Client: How does a minibinder cover a patch of greasy side chains while satisfying the polar and acidic groups around it? My target is the SKP1 component POZ domain-containing protein from Blastocystis hominis.

Target: MQPQEGVETIKIISSDNKEFVVEKKIAFMSELIKHLYDVSPETSREIVVPDVSGDILGRVILFCSHHCDNPMPEIEKPLKSNKMEENVDKWDADFIDLEDSVLYQIVTASNYLMIQSLLDLAYP

Starting binder: MSEVVKKIAKLLKKFSKEEQNENVIAAAALVIANQLIKNEFSKEELKELQEAFDEFLDEVGDSRYSEEEIKEAKKDMKKLLKKAKKKLNQ

This is the structural model for those sequences.
Amino acid sequence: MQPQEGVETIKIISSDNKEFVVEKKIAFMSELIKHLYDVSPETSREIVVPDVSGDILGRVILFCSHHCDNPMPEIEKPLKSNKMEENVDKWDADFIDLEDSVLYQIVTASNYLMIQSLLDLAYP
Amino acid sequence: MSEVVKKIAKLLKKFSKEEQNENVIAAAALVIANQLIKNEFSKEELKELQEAFDEFLDEVGDSRYSEEEIKEAKKDMKKLLKKAKKKLNQ
């Protein structure tokens, strides 16, 4: 689906120079990106994120796109089950069903980009 | 101090209070780096940015980062600001 005319977007550039053009509401799931925008709105249409690969950034953006209009429910601690699909929605459980090395990178990126819901999901 | 530099300094002070964020130095460096790409700062403003970043490092480094990590972060920021100063002279 192509964005409508006049929808404001932000280009986010990964450490390996992959470019992601995202709607502002999706990008603003990241408090860091929101802070950058607040500092200089006129120049923050293109944001470089040098410590996150395109593969990980793409996954983070997918999470943000999924939740920007449908916030993830708060995750109760301690977890009620060792099966994550019993603690969170299936989509979220599937999202973090990843190799440990990839999950670690998502935790690091969530912390770096200040996306609390993703951090809560990925680092229980 | 210019409006952009004041906003950056204020943001770095907010970042220094993020006790649970293990990547806060990288986040602070990212803020400054993105602003340097997109704005032309005077030599005085670049000095003010260095001072704000050094103050930020003093606040986070007392309990959370080694002296070597802090020294490396200072060195990297000086290099970044020196690049921006060189661009100003073109």

Consultant: The starting design uses its first two helices and the loop between them. Every structure and binding effect here comes from computation, not experiment.

Client: Binder loop residue Asn21 hydrogen-bonds to the backbone of target Asn111, and Asn39 grazes target Ser40 and Thr43. Is asparagine 21 to aspartate with asparagine 39 to aspartate predicted better, worse or tied?

Consultant: Tied, so the starting design stays. Asp21 still bonds to target Asn111, although binder Asn23 stops doing so. The added charges seem to bring no net benefit.

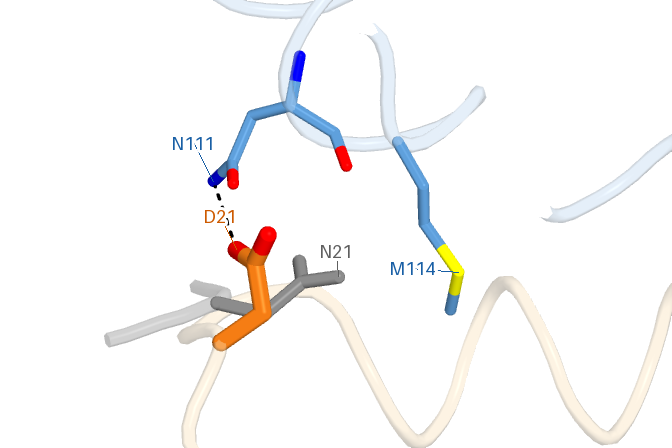
Asparagine 21 to aspartate, with the old side chain gray, the new one orange, and target Asn111 and Met114 blue. Each close-up shows one of several predicted models, with close polar atoms joined by dashes; the text follows the consensus of the predictions, so the two can differ.

Client: Do isoleucine 8 to phenylalanine, leucine 30 to isoleucine and valine 31 to histidine improve predicted recognition? Ile8 brushes target Val39. In helix 2, Leu30 nestles among target Leu32, Leu36, Val49, Pro50 and Tyr112, and Val31 meets target Leu36.

Consultant: No, it worsens greatly, and no reliable pose emerges. Reshaping this hydrophobic cluster and adding a polar ring may spoil its fit.

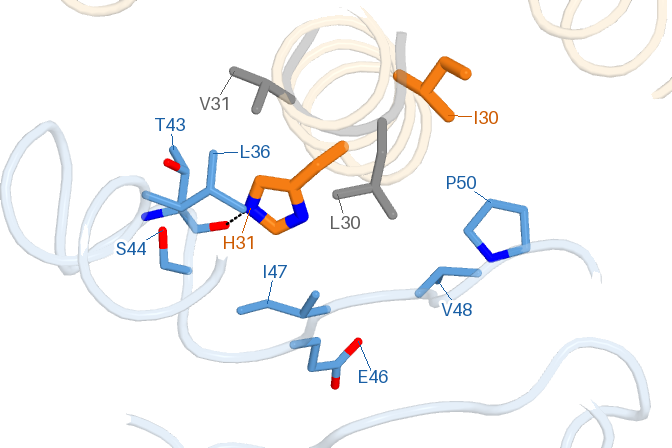
Leucine 30 to isoleucine and valine 31 to histidine, near target Leu36, Val48 and Pro50.

Client: Phe15 in helix 1 rests on target Leu32, His35 and Met114, while Glu22 skims target Asn111. Does phenylalanine 15 to asparagine with glutamate 22 to proline lose predicted affinity?

Consultant: Yes, a great deal. The pose is uncertain, but losing the aromatic cover or constraining the loop with proline could be responsible.

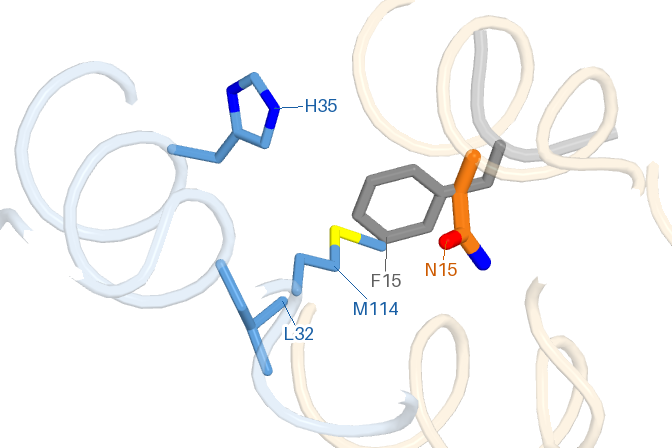
Phenylalanine 15 to asparagine, overlaid on the earlier pose beside target Leu32, His35 and Met114.

Client: Is isoleucine 8 to valine with glutamine 35 to asparagine expected to outperform the start? Both original residues touch target Val39, Ile8 only faintly.

Consultant: No, it underperforms, without a dependable pose. Both side chains get shorter, so they may no longer reach the target.

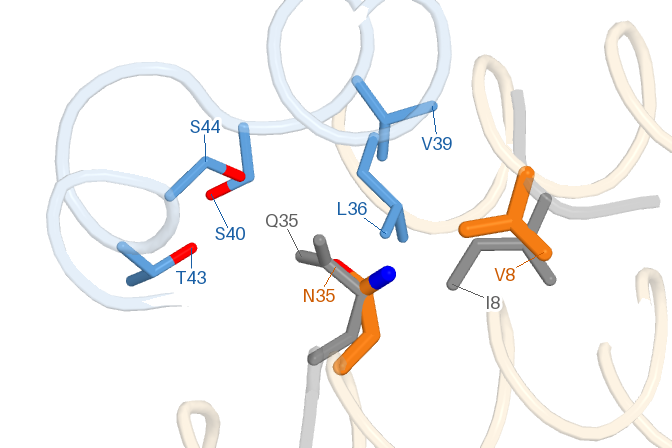
Glutamine 35 to asparagine and isoleucine 8 to valine, near target Leu36, Val39 and Thr43.

Client: How do the predictions rate asparagine 21 to tyrosine with isoleucine 37 to arginine? Asn21 bonds to target Asn111, and Ile37 hardly reaches target Val48.

Consultant: Better, making this the best design so far. Tyr21 hydrogen-bonds to target Glu31 and lies against Asn111, Met114, Gln116 and Leu119, while Arg37 leans on target Val48. Tyrosine's broad ring and polar tip plausibly suit that mixed surface, though either mutation could contribute.

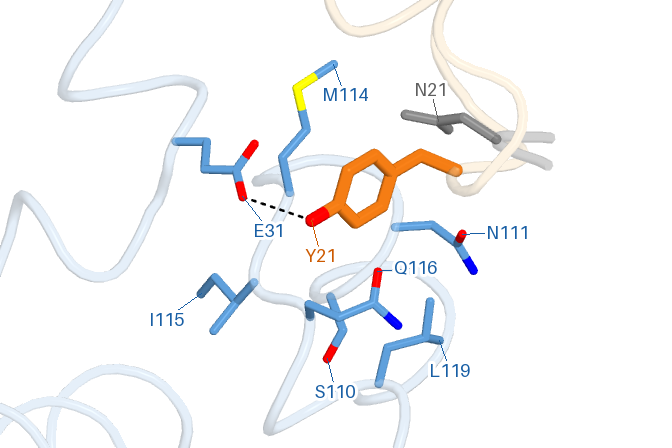
Asparagine 21 to tyrosine, among target Glu31, Asn111, Met114, Gln116 and Leu119.

Client: Building on that, do lysine 7 to phenylalanine and glutamate 22 to leucine improve modelled recognition? Lys7 contacts target Val39, and Glu22's backbone bonds to target Asn111.

Consultant: No, it becomes much poorer. Both mutations replace charged residues with greasy ones, but with no trustworthy pose the cause stays open.

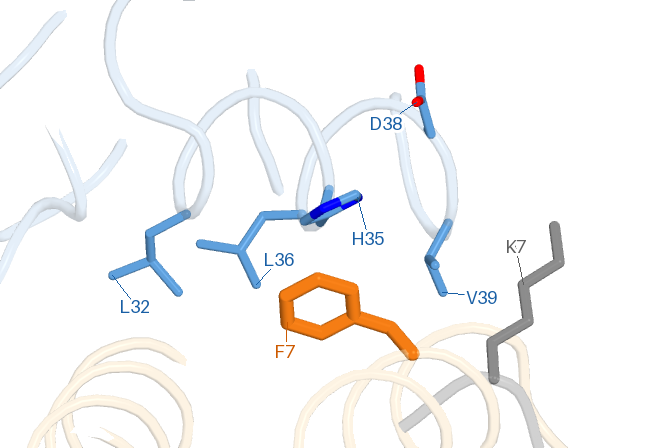
Lysine 7 to phenylalanine, near target His35, Asp38 and Val39.

Client: Val4 grazes target Val39, and Ala26 sits against target Tyr112. Does valine 4 to alanine with alanine 26 to aspartate cost predicted affinity?

Consultant: Yes, it does. Ala4 has no lasting contact, and Asp26 keeps target Tyr112 but approaches target Asp51. Binder Glu18 also nears target Glu31, so repulsion between acids is a likely contributor.

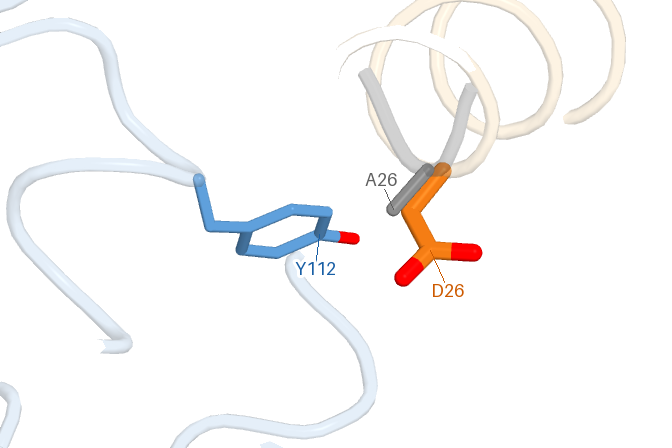
Alanine 26 to aspartate, beside target Tyr112.

Client: Should valine 4 to tryptophan with asparagine 23 to serine beat the best design so far? Val4 skims target Val39, and loop residue Asn23 touches target Asn111 and Tyr112.

Consultant: No, it is predicted to underperform. Trp4 finds no stable partner, Ser23 gives up target Tyr112, and binder Tyr21 slips off target Asn111. The loop probably fits less snugly.

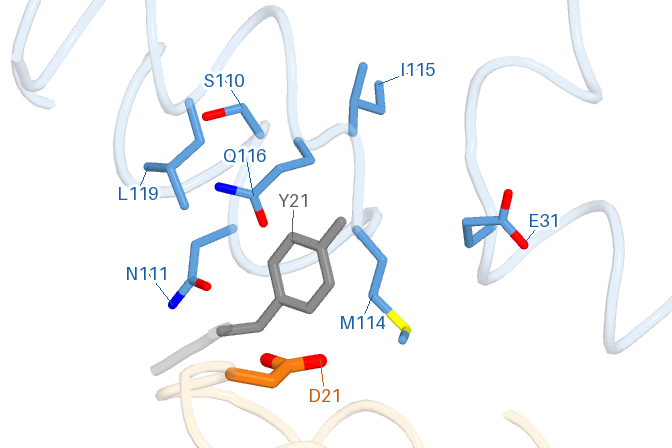
Asparagine 23 to serine, near target Thr108, Asn111 and Tyr112.

Client: Better, worse or tied for lysine 7 to leucine with tyrosine 21 to aspartate? Lys7 meets target Val39, and Tyr21 spans the target patch that includes Glu31 and Met114.

Consultant: Far worse in the predictions, with no settled pose. Aspartate was tolerated in place of asparagine here, so losing the ring may matter more than gaining a charge. Leu7 could share the blame.

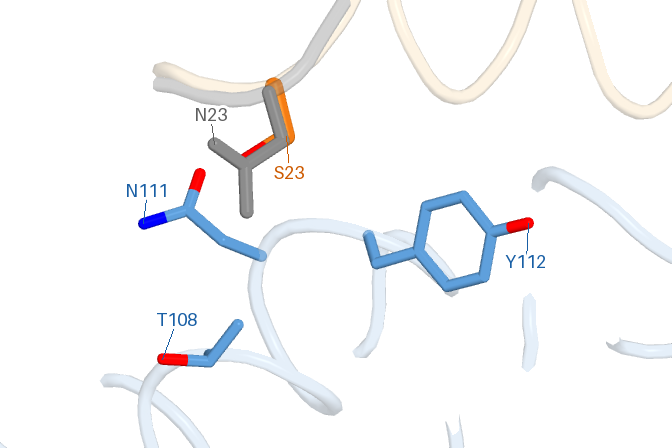
Tyrosine 21 to aspartate, near target Glu31, Asn111 and Met114.

Client: Do glutamine 20 to arginine, glutamate 22 to aspartate and lysine 38 to methionine improve computed recognition? Gln20 brushes target Glu31, Asn111, Gln116 and Leu119. Glu22 bonds to target Asn111, and Lys38 touches target Thr43 and pairs with Glu46.

Consultant: Yes, and all three are carried forward. Arg20 forms a salt bridge with target Glu31, Asp22 keeps the backbone bond, and Met38 stays on target Thr43. The old salt bridge goes, but binder Arg37 bonds to target Glu46's backbone. The new charge pair may explain the gain, though it is not isolated.

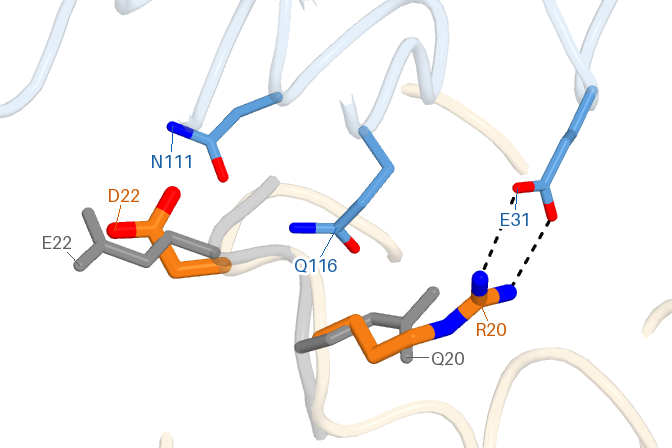
Glutamine 20 to arginine and glutamate 22 to aspartate, near target Glu31, Asn111 and Gln116.

Client: In helix 2, Val24 grazes target Met114 and Ala27 rests on target Leu32. Does valine 24 to threonine with alanine 27 to leucine lose predicted affinity?

Consultant: Yes, heavily. Thr24 makes no consistent contact, and Leu27 meets target Tyr112 and Met114 instead of Leu32. Leucine may be too bulky to let the helix sit close.

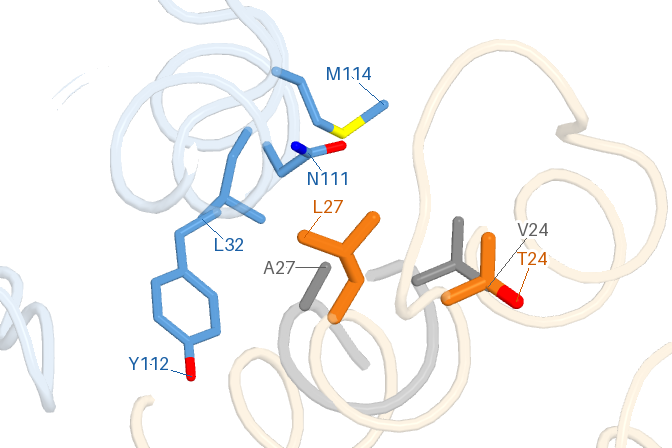
Alanine 27 to leucine and valine 24 to threonine, near target Leu32, Tyr112 and Met114.

Client: Ile8 now lies on target Val39, and Arg20 pairs with target Glu31. Is isoleucine 8 to threonine with arginine 20 to phenylalanine expected to outperform the best design so far?

Consultant: No, it falls behind. Phe20 reaches target Gln116 and Leu119, but the salt bridge disappears and Thr8 scarcely meets target Val39. The new packing apparently cannot repay those losses.

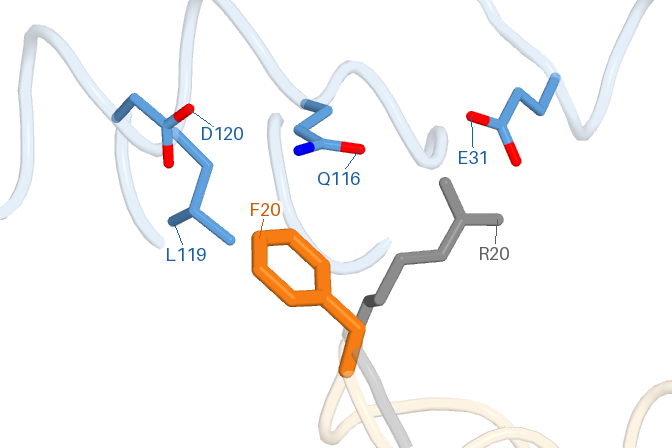
Arginine 20 to phenylalanine, near target Glu31, Gln116 and Leu119.

Client: How would you tag methionine 1 to proline with glutamine 35 to phenylalanine? Met1 has no regular partner, and Gln35 hydrogen-bonds to target Thr43.

Consultant: A predicted tie, so neither is kept. Pro1 stays unengaged, while Phe35 covers target Leu36, Val39, Ser40 and Thr43. That packing may offset the hydrogen bonds lost at binder positions 35 and 37.

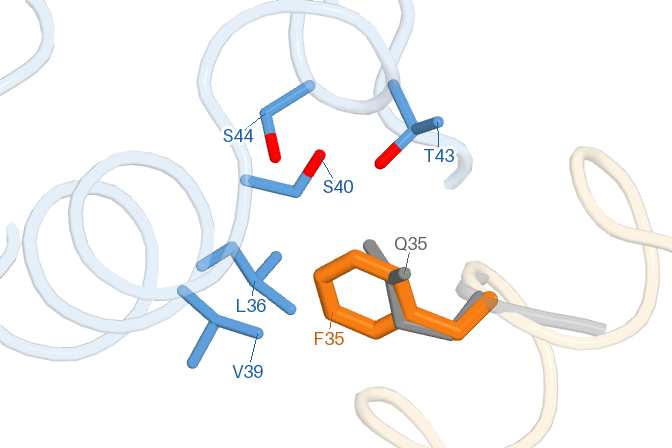
Glutamine 35 to phenylalanine, near target Leu36, Val39, Ser40 and Thr43.

Client: Leu11 contacts target His35, and Ala27 contacts target Leu32. Do leucine 11 to methionine and alanine 27 to tyrosine improve predicted recognition?

Consultant: No, it worsens sharply. Met11 adds target Val39, and Tyr27 bonds to the backbones of target Asn111 and Tyr112. However, binder Phe15 leaves target Leu32, and binder Tyr21 loses its bond to target Glu31. The large ring may gain contacts by displacing its neighbors.

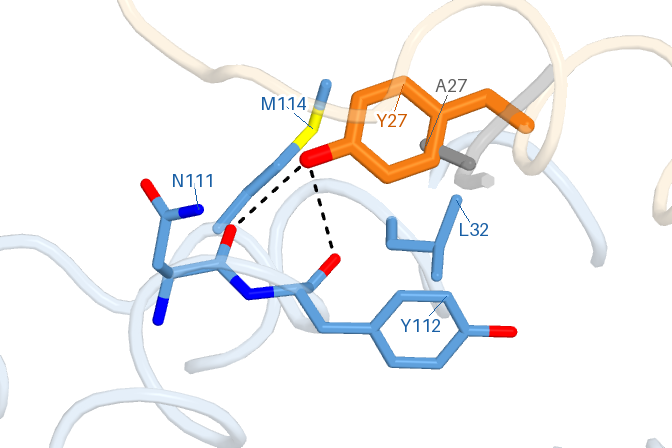
Alanine 27 to tyrosine, among target Leu32, Asn111, Tyr112 and Met114.

Client: Is modelled affinity lost with lysine 7 to glycine, isoleucine 8 to alanine and alanine 26 to valine? Lys7 and Ile8 lie against target Val39, and Ala26 against target Tyr112.

Consultant: Yes, by a wide margin. Val26 retains target Tyr112, but Gly7 and Ala8 hardly reach target Val39, and binder Ala27 leaves target Leu32. Trimming helix 1 and crowding helix 2 could both hurt.

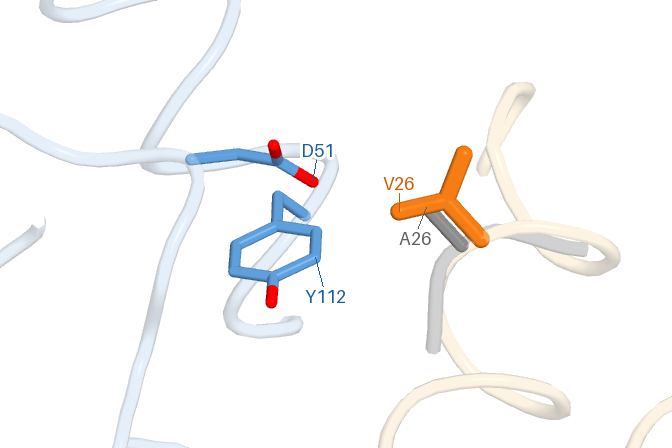
Alanine 26 to valine, near target Asp51 and Tyr112.

Client: Do leucine 11 to phenylalanine, leucine 30 to threonine and valine 31 to isoleucine beat the best design so far? Leu11 touches target His35, Val31 target Leu36, and Leu30 target Leu32, Val49, Pro50 and Tyr112.

Consultant: No, predicted binding is much weaker. Phe11 keeps target His35 and Ile31 adds target Leu32, but Thr30 holds only target Tyr112. Its new hydrogen bond there probably cannot replace leucine's hydrophobic reach.

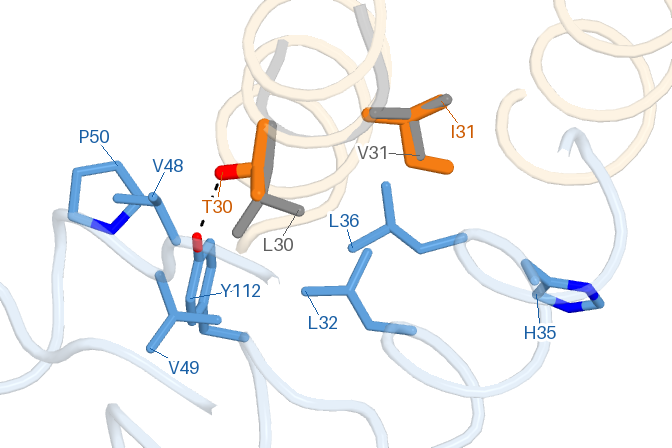
Leucine 30 to threonine and valine 31 to isoleucine, near target Leu32, Leu36, Val49 and Tyr112.

Client: What is the verdict on alanine 27 to valine with asparagine 34 to leucine? Ala27 meets target Leu32, while Asn34 touches target Leu36 and Ile47 and bonds to Val48's backbone.

Consultant: Predicted to be far worse, with no convincing pose. Leucine's side chain cannot hydrogen-bond to the target strand, and branched valine may crowd the interface. Either could be the cause.

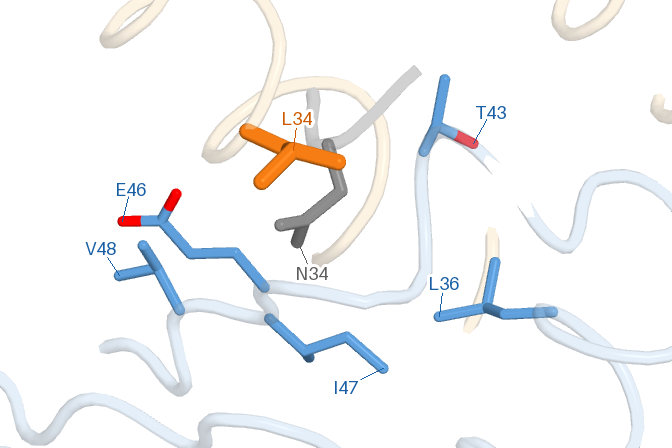
Asparagine 34 to leucine, near target Leu36, Ile47 and Val48.

Client: Do alanine 27 to serine and leucine 81 to isoleucine improve computed recognition? Ala27 sits on target Leu32, and Leu81 in helix 4 has no persistent target contact.

Consultant: Yes, and both are kept. Ser27 retains target Leu32 and hydrogen-bonds to target Tyr112's backbone, while Ile81 remains off the interface. Serine is the likelier contributor, perhaps because it makes that bond without tyrosine's bulk, but no variant separates the two mutations.

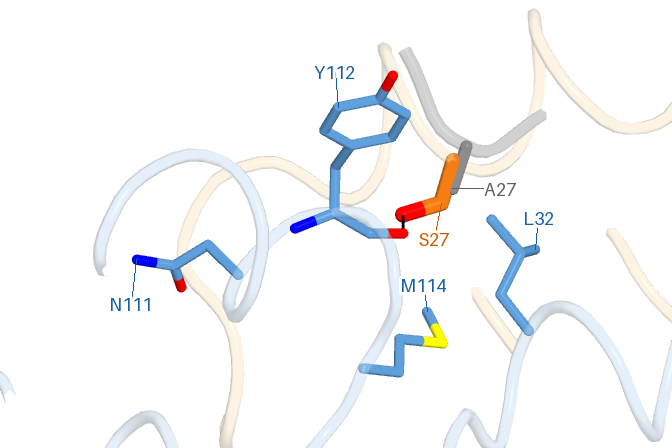
Alanine 27 to serine, among target Leu32, Asn111, Tyr112 and Met114.

Client: Which design is best overall?

Consultant: That one, with a confidently modelled interface and predicted binding far better than the start. It carries Arg20, Tyr21, Asp22, Ser27, Arg37, Met38 and Ile81.

Final binder: MSEVVKKIAKLLKKFSKEERYDNVIASAALVIANQLRMNEFSKEELKELQEAFDEFLDEVGDSRYSEEEIKEAKKDMKKLIKKAKKKLNQ

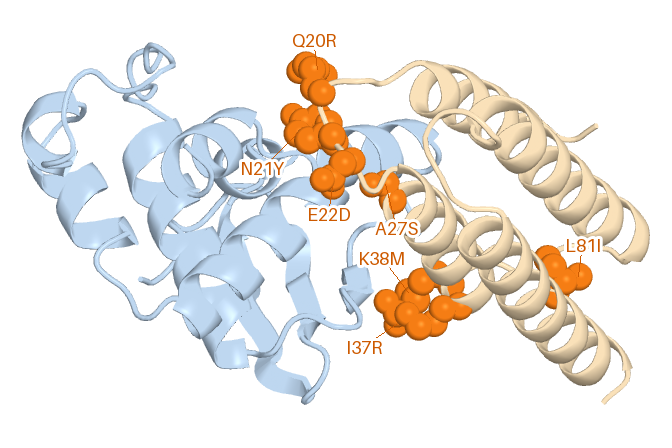
The final complex, with the target pale blue, the binder pale orange and side chains that differ from the start as orange spheres.

Client: So what does this target want from a binder?

Consultant: The predictions favor a hydrophobic center, with binder Phe15 and Leu30 covering target Leu32 and its neighbors, and positions 7 and 8 long enough to reach target Val39. Around it, they favor an aromatic ring with a polar tip at 21 and a positive charge at 20, both facing target Glu31. Along the target strand bearing Glu46 and Val48, they favor a hydrogen-bonding amide at 34 and arginine at 37. Position 27 appears to need a small side chain, ideally with a hydroxyl.

Because the mutations came in groups, these preferences are inferences. They argue against bulk at binder position 27, an acid at 26 near target Asp51, and small polar replacements at 15 or 30. Extra contacts seem to help only when the existing fit largely survives.